Mutating a nanobody against a DNA ligase BRCT domain

The target was the BRCT domain of DNA ligase from Mycoplasmopsis synoviae.

Target sequence: KKSSKLNNLNFAITGSLSISRDEFKKIILDNGGIFSNSVSKNTSYLISNSKENSTKIKKALENNIKVITEEEFHNLLKEENA

Starting nanobody, numbered sequentially along the chain: QLQLVESGGGLVQAGGSMRLSCAASGSIINYPMGWHRQAPGKQRELVAAIYDDLTIYDDSVKGRFTISRDNTKNTVYLQMNSLKVEDTAVYYCARTEIDGNEKRLYWGQGTQVTVSS

The two are predicted to dock like this:
């Protein structure tokens, strides 16, 4: 693991990313985060670059889970430098 | 810190209509926003939720309630039509906040809706 910036944060992904899913999962894990294939009550963020109607976005709605873009995800990695 | 303030509740006769508002202290863009309700002696339950133009509804309110939002006012609405006595509850607006890498679900103070027969 390269950092603990994402400790206790559980991520799910839907839709297209700028890099492969495996590469993105590695970034999450390398920073202490958890990746899950599905959205649940334990999910912290759903990563989606699109607001298209999808099963995962509906699940996020049902569970009050914030939907963030790739850019917003990377900003999480930067927020603790102050 | 995020603040959610509900308003618009009160007493209404069965068959009537009422509109609830939830004003957020910050942007609601990219956040799923939800209305929940809690009747006496029951657990709090989801009524409706909205993300952008996507909406979901509990089966008990489908066709009678409409959730909407105004991003410029950071406000979410719940239009309630054809109200029934079983809709009586405290209605809460909700959103998730992540603080210190911990997920917390924040609720407004609630607004009472009472439907009389």
């Amino acid at each position: 693991k390269k950092s603990s910036k994402l400790n206790n944060l559980n991520f799910a992904i839907t839709g297209s990313l700028s890099i492969s899913r495996d590469e993105f999962k590695k970034i999450i894990l390398d920073n202490g985060g958890i990746f899950s294939n599905s959205v649940s009550k334990n999910t912290s963020y759903l990563i989606s670059n699109s607001k298209e109607n999808s099963t995962k976005i509906k699940k996020a709605l049902e569970n009050n889970i914030k939907v963030i873009t790739e850019e917003e995800f990377h900003n999480l990695l930067k927020e603790e430098n102050a | 810190q995020l603040q959610l303030v509900e308003s618009g509740g009160g007493l209404v006769q069965a068959g009537g209509s009422m509109r609830l508002s939830c004003a957020a202290s910050g942007s609601i863009i990219n956040y799923p926003m939800g209305w929940h309700r809690q009747a006496p002696g029951k657990q709090r339950e989801l009524v409706a939720a909205i993300y952008d133009d996507l909406t979901i509804y509990d089966d008990s309110v489908k066709g009678r309630f409409t959730i909407s939002r105004d991003n410029t006012k950071n406000t979410v609405y719940l239009q309630m039509n054809s109200l029934k006595v079983e809709d009586t509850a405290v209605y809460y607006c909700a959103r998730t906040e992540i603080d210190g890498n911990e997920k917390r679900l924040y609720w407004g103070q609630g607004t009472q809706v009472t439907v009389s027969s």

All structures and effects on binding were predicted by computation, and none was measured in an experiment.

Round 1 introduced p.Ala49Ile, p.Asn101Trp and p.Leu105Asn into the starting nanobody, which served as the reference, meaning the best design so far. Ala49 in CDR2 had rested on target Leu61. In CDR3, Asn101 had hydrogen-bonded to the target backbone at Lys5 and Asn7 and touched Leu9, while Leu105 lay against target Asn64. Predicted binding was greatly reduced, and the variant could not be placed reliably. Crowding at position 49 or loss of the asparagine's hydrogen bonds may have been responsible.

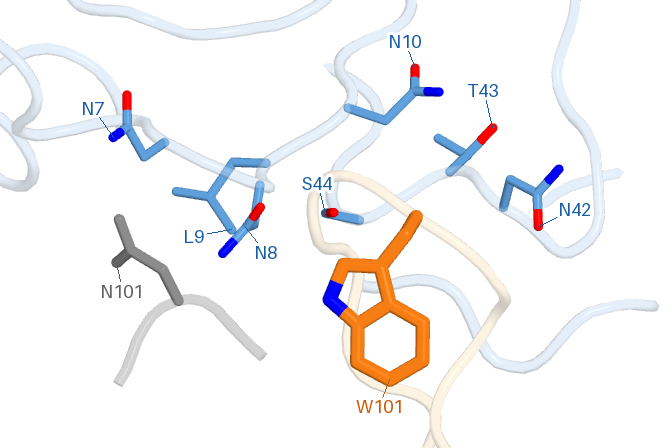
The p.Asn101Trp mutation is overlaid on the earlier pose near target Asn7, Asn8 and Leu9, with the old side chain gray, the new one orange and target residues blue. The close-ups each come from a single predicted structure, whose polar contacts are dashed; the discussion ignores those that don't recur across predictions.

Round 2 paired p.Thr96Ser with p.Ile98Met in CDR3. Thr96 had touched target Asn64 and hydrogen-bonded to its backbone, and Ile98 had contacted target Leu9, Ser44 and Tyr45. The pair ranked worse. No dependable pose emerged, but both mutations removed branching near the backbone, which may have loosened the loop's fit.

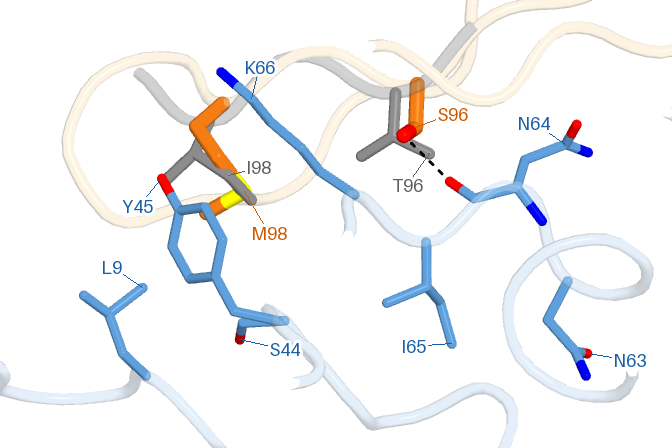
The p.Thr96Ser and p.Ile98Met mutations appear with target Leu9, Tyr45 and Asn64.

In round 3, p.Thr96Ala removed the hydroxyl beside target Asn64, and p.Gly100Asn altered a CDR3 residue with no lasting target contact. Predicted binding was essentially unchanged, so the reference stayed. Ala96 still touched Asn64, and Asn100 found no partner. Binder Lys103 gained a hydrogen bond to the backbone of target Asn63, while binder Tyr31 lost hold of target Lys66. The threonine's hydrogen bond appeared replaceable.

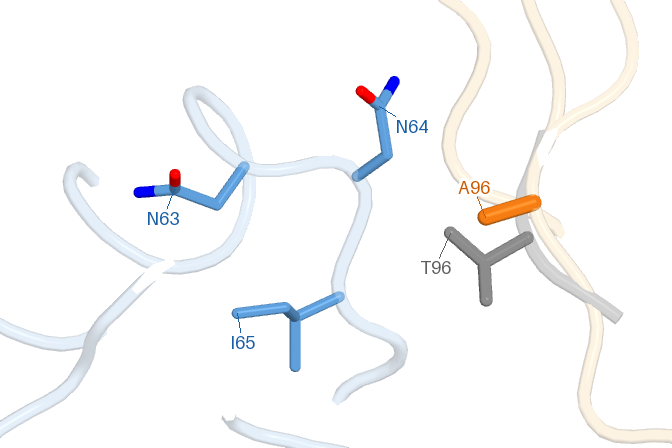
The p.Thr96Ala mutation is shown beside target Asn63, Asn64 and Ile65.

Round 4 combined p.Asn30Met in CDR1 with p.Ala49Ile. Asn30 had hydrogen-bonded to target Lys51, and Ala49 had touched target Leu61. This variant was expected to be a much weaker binder and had no trustworthy pose. A second setback involving Ile49 suggested limited room there, although methionine's poor hydrogen bonding could also have mattered.

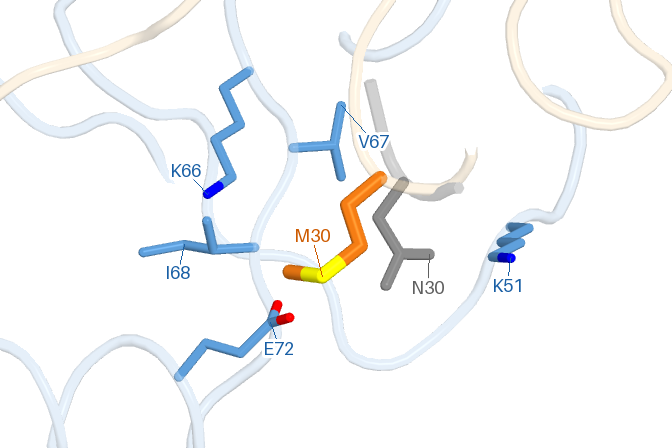
The p.Asn30Met mutation is overlaid on the earlier pose near target Lys51, Lys66 and Val67.

Round 5 brought p.Tyr31Glu in CDR1 and p.Leu54Ile in CDR2. Tyr31 had leaned on target Lys66 and hydrogen-bonded to it, and Leu54 had touched target Asn53. Predicted binding was greatly improved, and this became the reference. Glu31 formed a salt bridge with Lys66, and Ile54 reached Ile57 and Lys58 on a target helix. Binder Arg95 also came close to the like-charged Lys66. Both charge pairing and nonpolar packing along the helix plausibly helped, but their shares could not be separated.

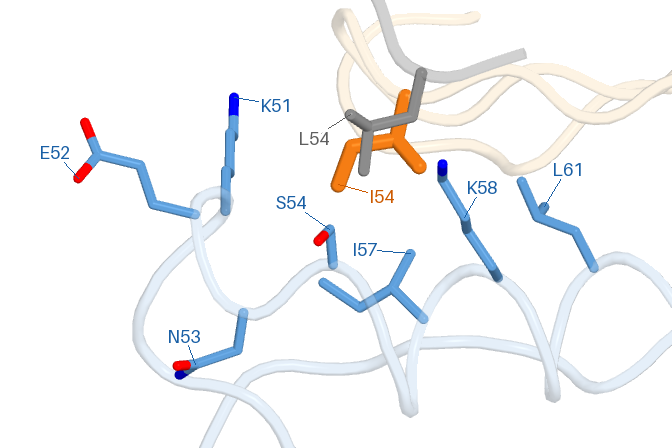
The p.Leu54Ile mutation is shown with target Asn53, Ile57 and Lys58.

Round 6 tried p.Glu31Tyr, p.Glu97Asp and p.Gly100Asn. Glu31 had paired with target Lys66, whereas neither CDR3 residue had a stable contact. The variant ranked about the same and was not kept. Tyr31 lay against Lys66, Asp97 took over the salt bridge, and Asn100 remained free. The lysine could apparently accept an acidic partner from either loop in this setting.

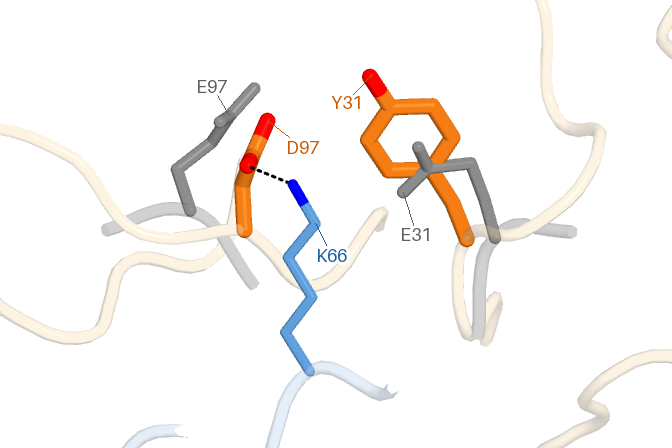
The p.Glu31Tyr and p.Glu97Asp mutations are drawn with target Lys66.

Round 7 made p.Asp52Val, at a CDR2 residue touching target Lys51, and p.Gly100Val, at the unengaged glycine. Together they were predicted to diminish binding. Val52 still touched Lys51, and Val100 made no lasting contact, so the contacts offered little explanation. Losing a negative charge near the lysine, or the glycine's flexibility, might have been costly.

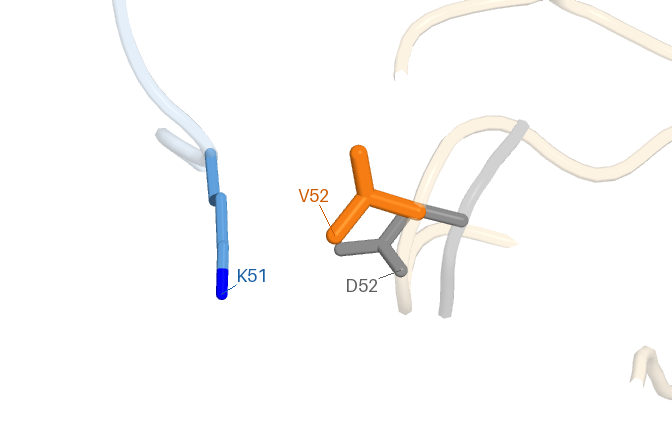
The p.Asp52Val mutation appears next to target Lys51.

In round 8, p.Pro32Val changed a CDR1 residue resting on target Val67, and p.Ile98Val shortened a side chain touching target Ser44 and Tyr45. The result was expected to be a stronger binder and became the reference. Val32 contacted target Leu61 as well as Val67, and Val98 lay against target Tyr45 and Lys66. Binder Glu97 gained a salt bridge to Lys66, while binder Thr96 traded its hydrogen bond for wider packing. The compact valines may have let both loops settle more snugly.

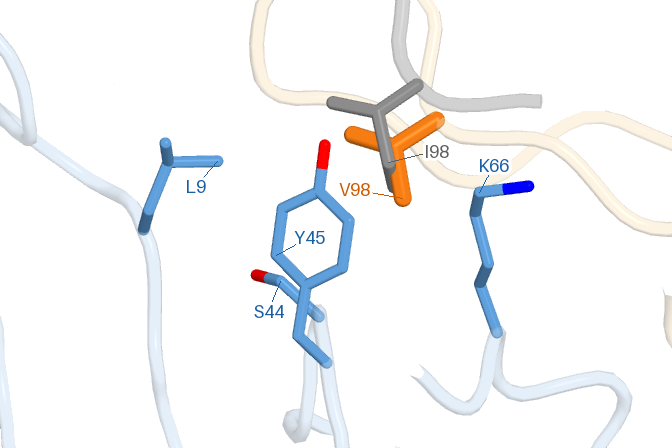
The p.Ile98Val mutation is shown among target Leu9, Ser44, Tyr45 and Lys66.

Round 9 combined p.Glu31Tyr and p.Asp52Val. In the current reference, these acidic residues formed salt bridges with target Lys66 and Lys51, respectively. The variant ranked far worse, and its placement was uncertain. Removing two negative charges at once probably suited this lysine-rich surface poorly.

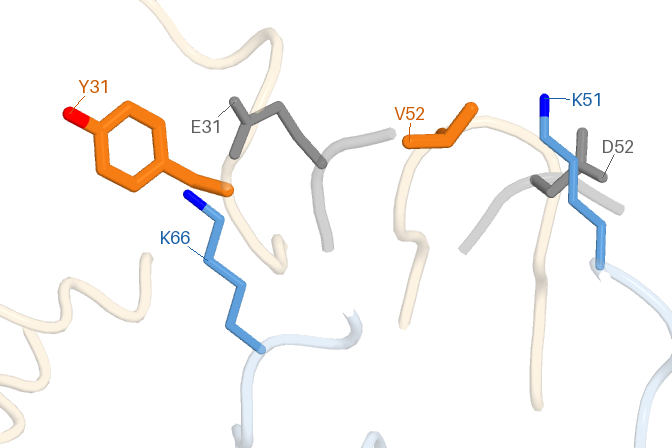
The p.Glu31Tyr and p.Asp52Val mutations appear with target Lys51 and Lys66.

Round 10 applied p.Glu31Tyr and p.Glu97Asp to the glutamates paired with target Lys66. Predicted binding was sharply reduced, with no reliable model of the complex. The same mutations had been tolerated in round 6, alongside Asn100 and before the valines arrived at positions 32 and 98. Perhaps the short aspartate could stand in for Glu31 only in that earlier loop arrangement.

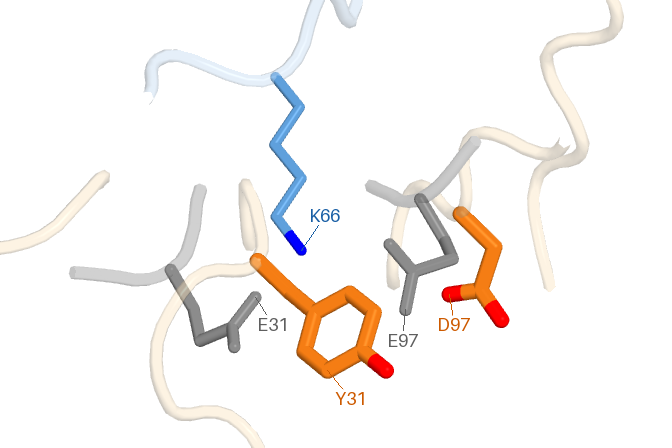
Target Lys66 is shown with the p.Glu31Tyr and p.Glu97Asp mutations.

Round 11 exchanged isomers through p.Ile56Leu in CDR2 and p.Leu105Ile. Ile56 had covered target Lys58, Leu61 and Glu62, and Leu105 had touched target Asn64. The exchange was predicted to diminish binding. Ile105 kept its contact, but Leu56 no longer reached Lys58, and binder Tyr51 came away from Leu61. This suggested that branching, even at equal size, mattered against the helix.

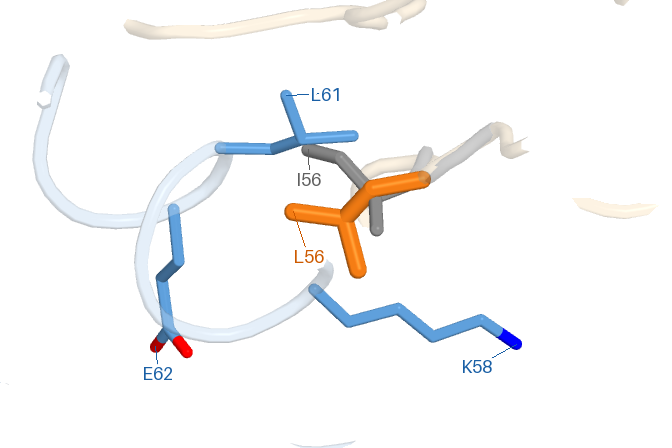
The p.Ile56Leu mutation is drawn against target Lys58, Leu61 and Glu62.

Round 12 tested p.Thr96Ile and p.Val98Ile. Thr96 had lain along target Asn64, Ile65 and Lys66, and Val98 against target Tyr45 and Lys66. This design ranked worse. Neither isoleucine touched Lys66, Ile98 returned to target Ser44, and binder Glu97 lost its salt bridge. The added bulk may have nudged CDR3 away from the lysine.

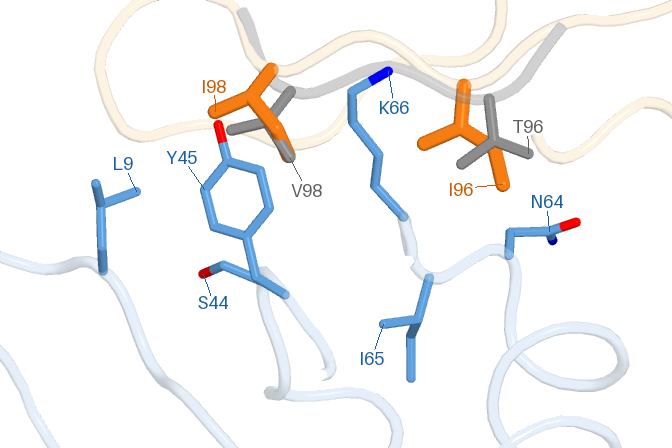
The p.Thr96Ile and p.Val98Ile mutations appear with target Ser44, Tyr45, Asn64 and Lys66.

In round 13, p.Glu31Asp shortened a partner of target Lys66, and p.Val32Trp enlarged the residue on target Leu61 and Val67. A much weaker binder was expected, and no convincing pose was found. Aspartate may have fallen short of the lysine, or tryptophan may have been too large for the space that valine filled.

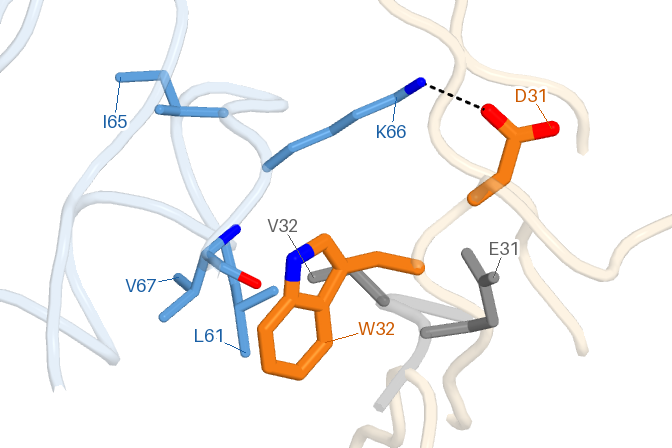
The p.Glu31Asp and p.Val32Trp mutations are shown near target Leu61, Lys66 and Val67.

Round 14 joined p.Glu31Tyr, p.Tyr51Trp and p.Ile56Leu. Glu31 had paired with target Lys66, Tyr51 in CDR2 had covered target Leu61 and Val67, and Ile56 had sat on target Lys58, Leu61 and Glu62. Predicted binding was greatly reduced. Without a dependable pose the cause remained open, although the mutations at positions 31 and 56 had both featured in earlier setbacks.

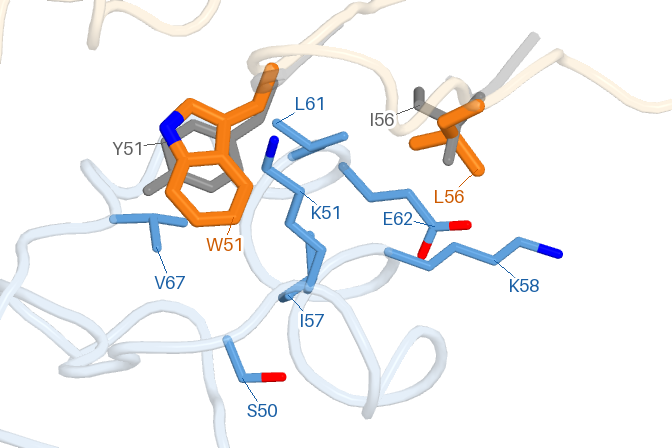
The p.Tyr51Trp and p.Ile56Leu mutations appear with target Ile57, Lys58, Leu61 and Val67.

Round 15 combined p.Asp52Val, p.Thr96Ala and p.Glu97Asp. Asp52 and Glu97 had formed salt bridges with target Lys51 and Lys66, and Thr96 had touched target Asn64 through Lys66. The trio was predicted to boost binding and was carried into the reference. Val52 stayed against Lys51, Ala96 kept Asn64 and Ile65, and Asp97 only grazed Lys66. Binder Asn101 gained a hydrogen bond to the backbone of target Asn7 but lost contact with Asn8. These contacts did not readily explain the gain. With Glu31 still holding Lys66, the smaller side chains may have let CDR3 sit more comfortably.

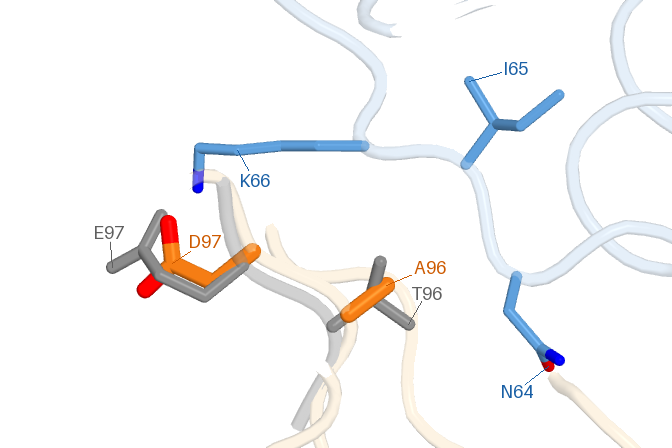
The p.Thr96Ala and p.Glu97Asp mutations are drawn beside target Asn64, Ile65 and Lys66.

Round 16 introduced p.Val32Phe, p.Ala49Asp and p.Ala96Tyr. Val32 had touched target Leu61 and Val67, Ala49 had shared Leu61, and Ala96 had met target Asn64 and Ile65. The variant ranked far worse and could not be positioned with confidence. Aromatic rings may have crowded the interface, and burying a charge against leucine would probably have been unfavorable too.

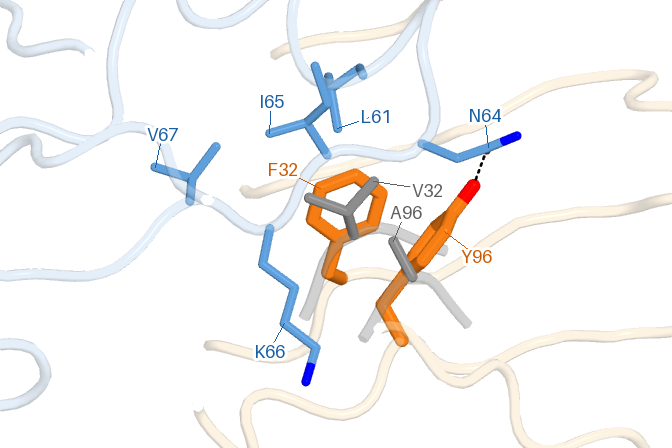
The p.Val32Phe and p.Ala96Tyr mutations appear with target Leu61, Asn64, Ile65 and Val67.

Round 17 tried p.Asn30His, p.Ile50Phe and p.Ala96Arg. Asn30 had only brushed target Lys51 and Val67, Ile50 in CDR2 had grazed target Leu61, and Ala96 had rested on target Asn64 and Ile65. These mutations were predicted to diminish binding severely, and the pose was unresolved. A long, positive arginine near target Lys66 was a plausible cause, though its effect was not isolated.

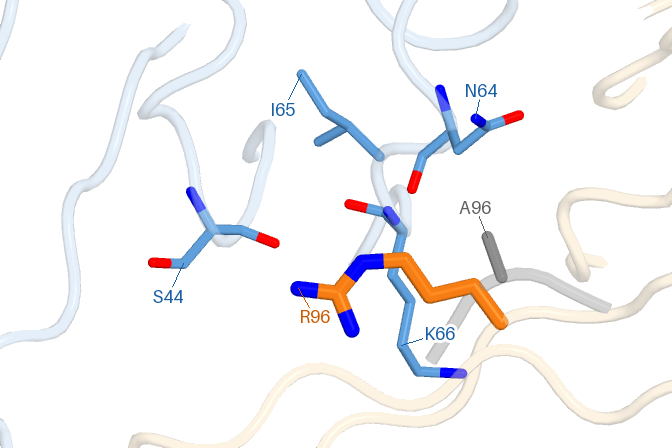
The p.Ala96Arg mutation is overlaid on the earlier pose near target Asn64, Ile65 and Lys66.

Round 18 made p.Tyr51Trp, p.Ala96Thr and p.Val98Ile. Tyr51 had contacted target Lys51, Leu61 and Val67, Ala96 had met target Asn64 and Ile65, and Val98 had touched target Tyr45. Predicted binding was reduced. Yet each new residue touched more of the target: Trp51 added Ser50 and Ile57, Thr96 added Lys66, and Ile98 added Ser44. Binder Asn101, however, lost its hydrogen bond to target Asn7, so the extra packing may have come at the expense of overall fit.

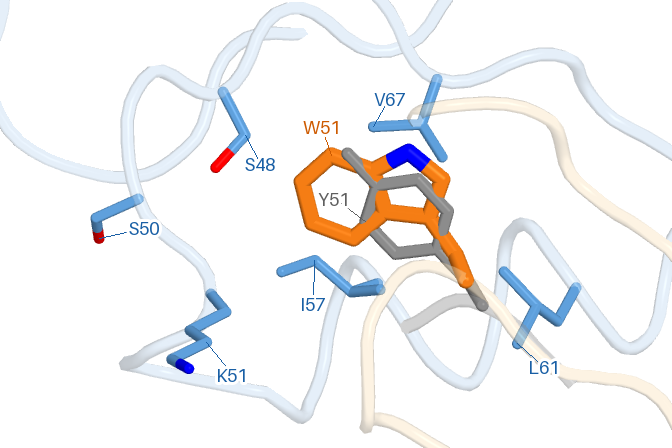
The p.Tyr51Trp mutation is shown among target Ser50, Lys51, Ile57, Leu61 and Val67.

The best design overall came from round 15 and ranked far better than the start, with a confidently predicted interface. It carried p.Tyr31Glu, p.Pro32Val, p.Asp52Val, p.Leu54Ile, p.Thr96Ala, p.Glu97Asp and p.Ile98Val.

Final sequence: QLQLVESGGGLVQAGGSMRLSCAASGSIINEVMGWHRQAPGKQRELVAAIYVDITIYDDSVKGRFTISRDNTKNTVYLQMNSLKVEDTAVYYCARADVDGNEKRLYWGQGTQVTVSS

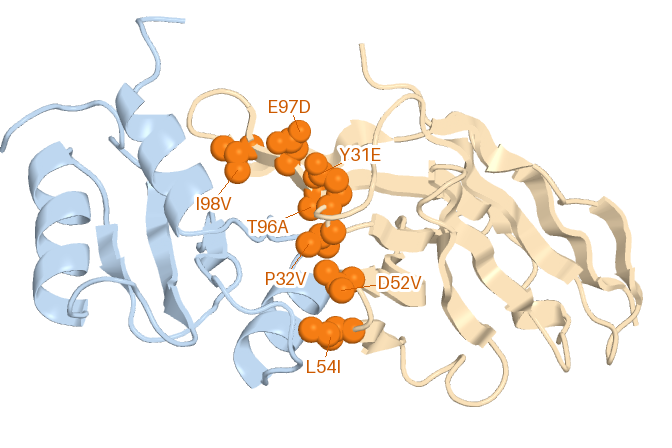
The whole final complex is shown with the target pale blue, the binder pale orange and the side chains that differ from the start as orange spheres.

The predictions favored a closely fitted, largely nonpolar surface over target Leu61 and Val67, supplied by binder Val32, Ala49 and Tyr51. Beside it, binder Ile54 and Ile56 lay along the target helix between Ile57 and Glu62, and framework Leu46 also touched Glu62. They favored an acidic partner for target Lys66 as well, most dependably binder Glu31, whereas target Lys51 could make do with packing from binder Val52 in the final combination.

In CDR3, the preferred side chains were compact at positions 96 and 98, with alanine against target Asn64 and Ile65 and valine against target Tyr45. Binder Asn101 and Lys103 supplied hydrogen bonds to the target backbone, and binder Leu105 rested on target Asn64.

The predictions argued against bulky residues at binder positions 32, 49, 96 and 101, charges at 49 or 96, and giving up Glu31 without another partner for Lys66. Designs with tryptophan at 51 or leucine at 56 also ranked worse. Because every round changed several residues, these preferences applied to combinations, and the favored one joined modest, well-fitting side chains to a salt bridge with target Lys66.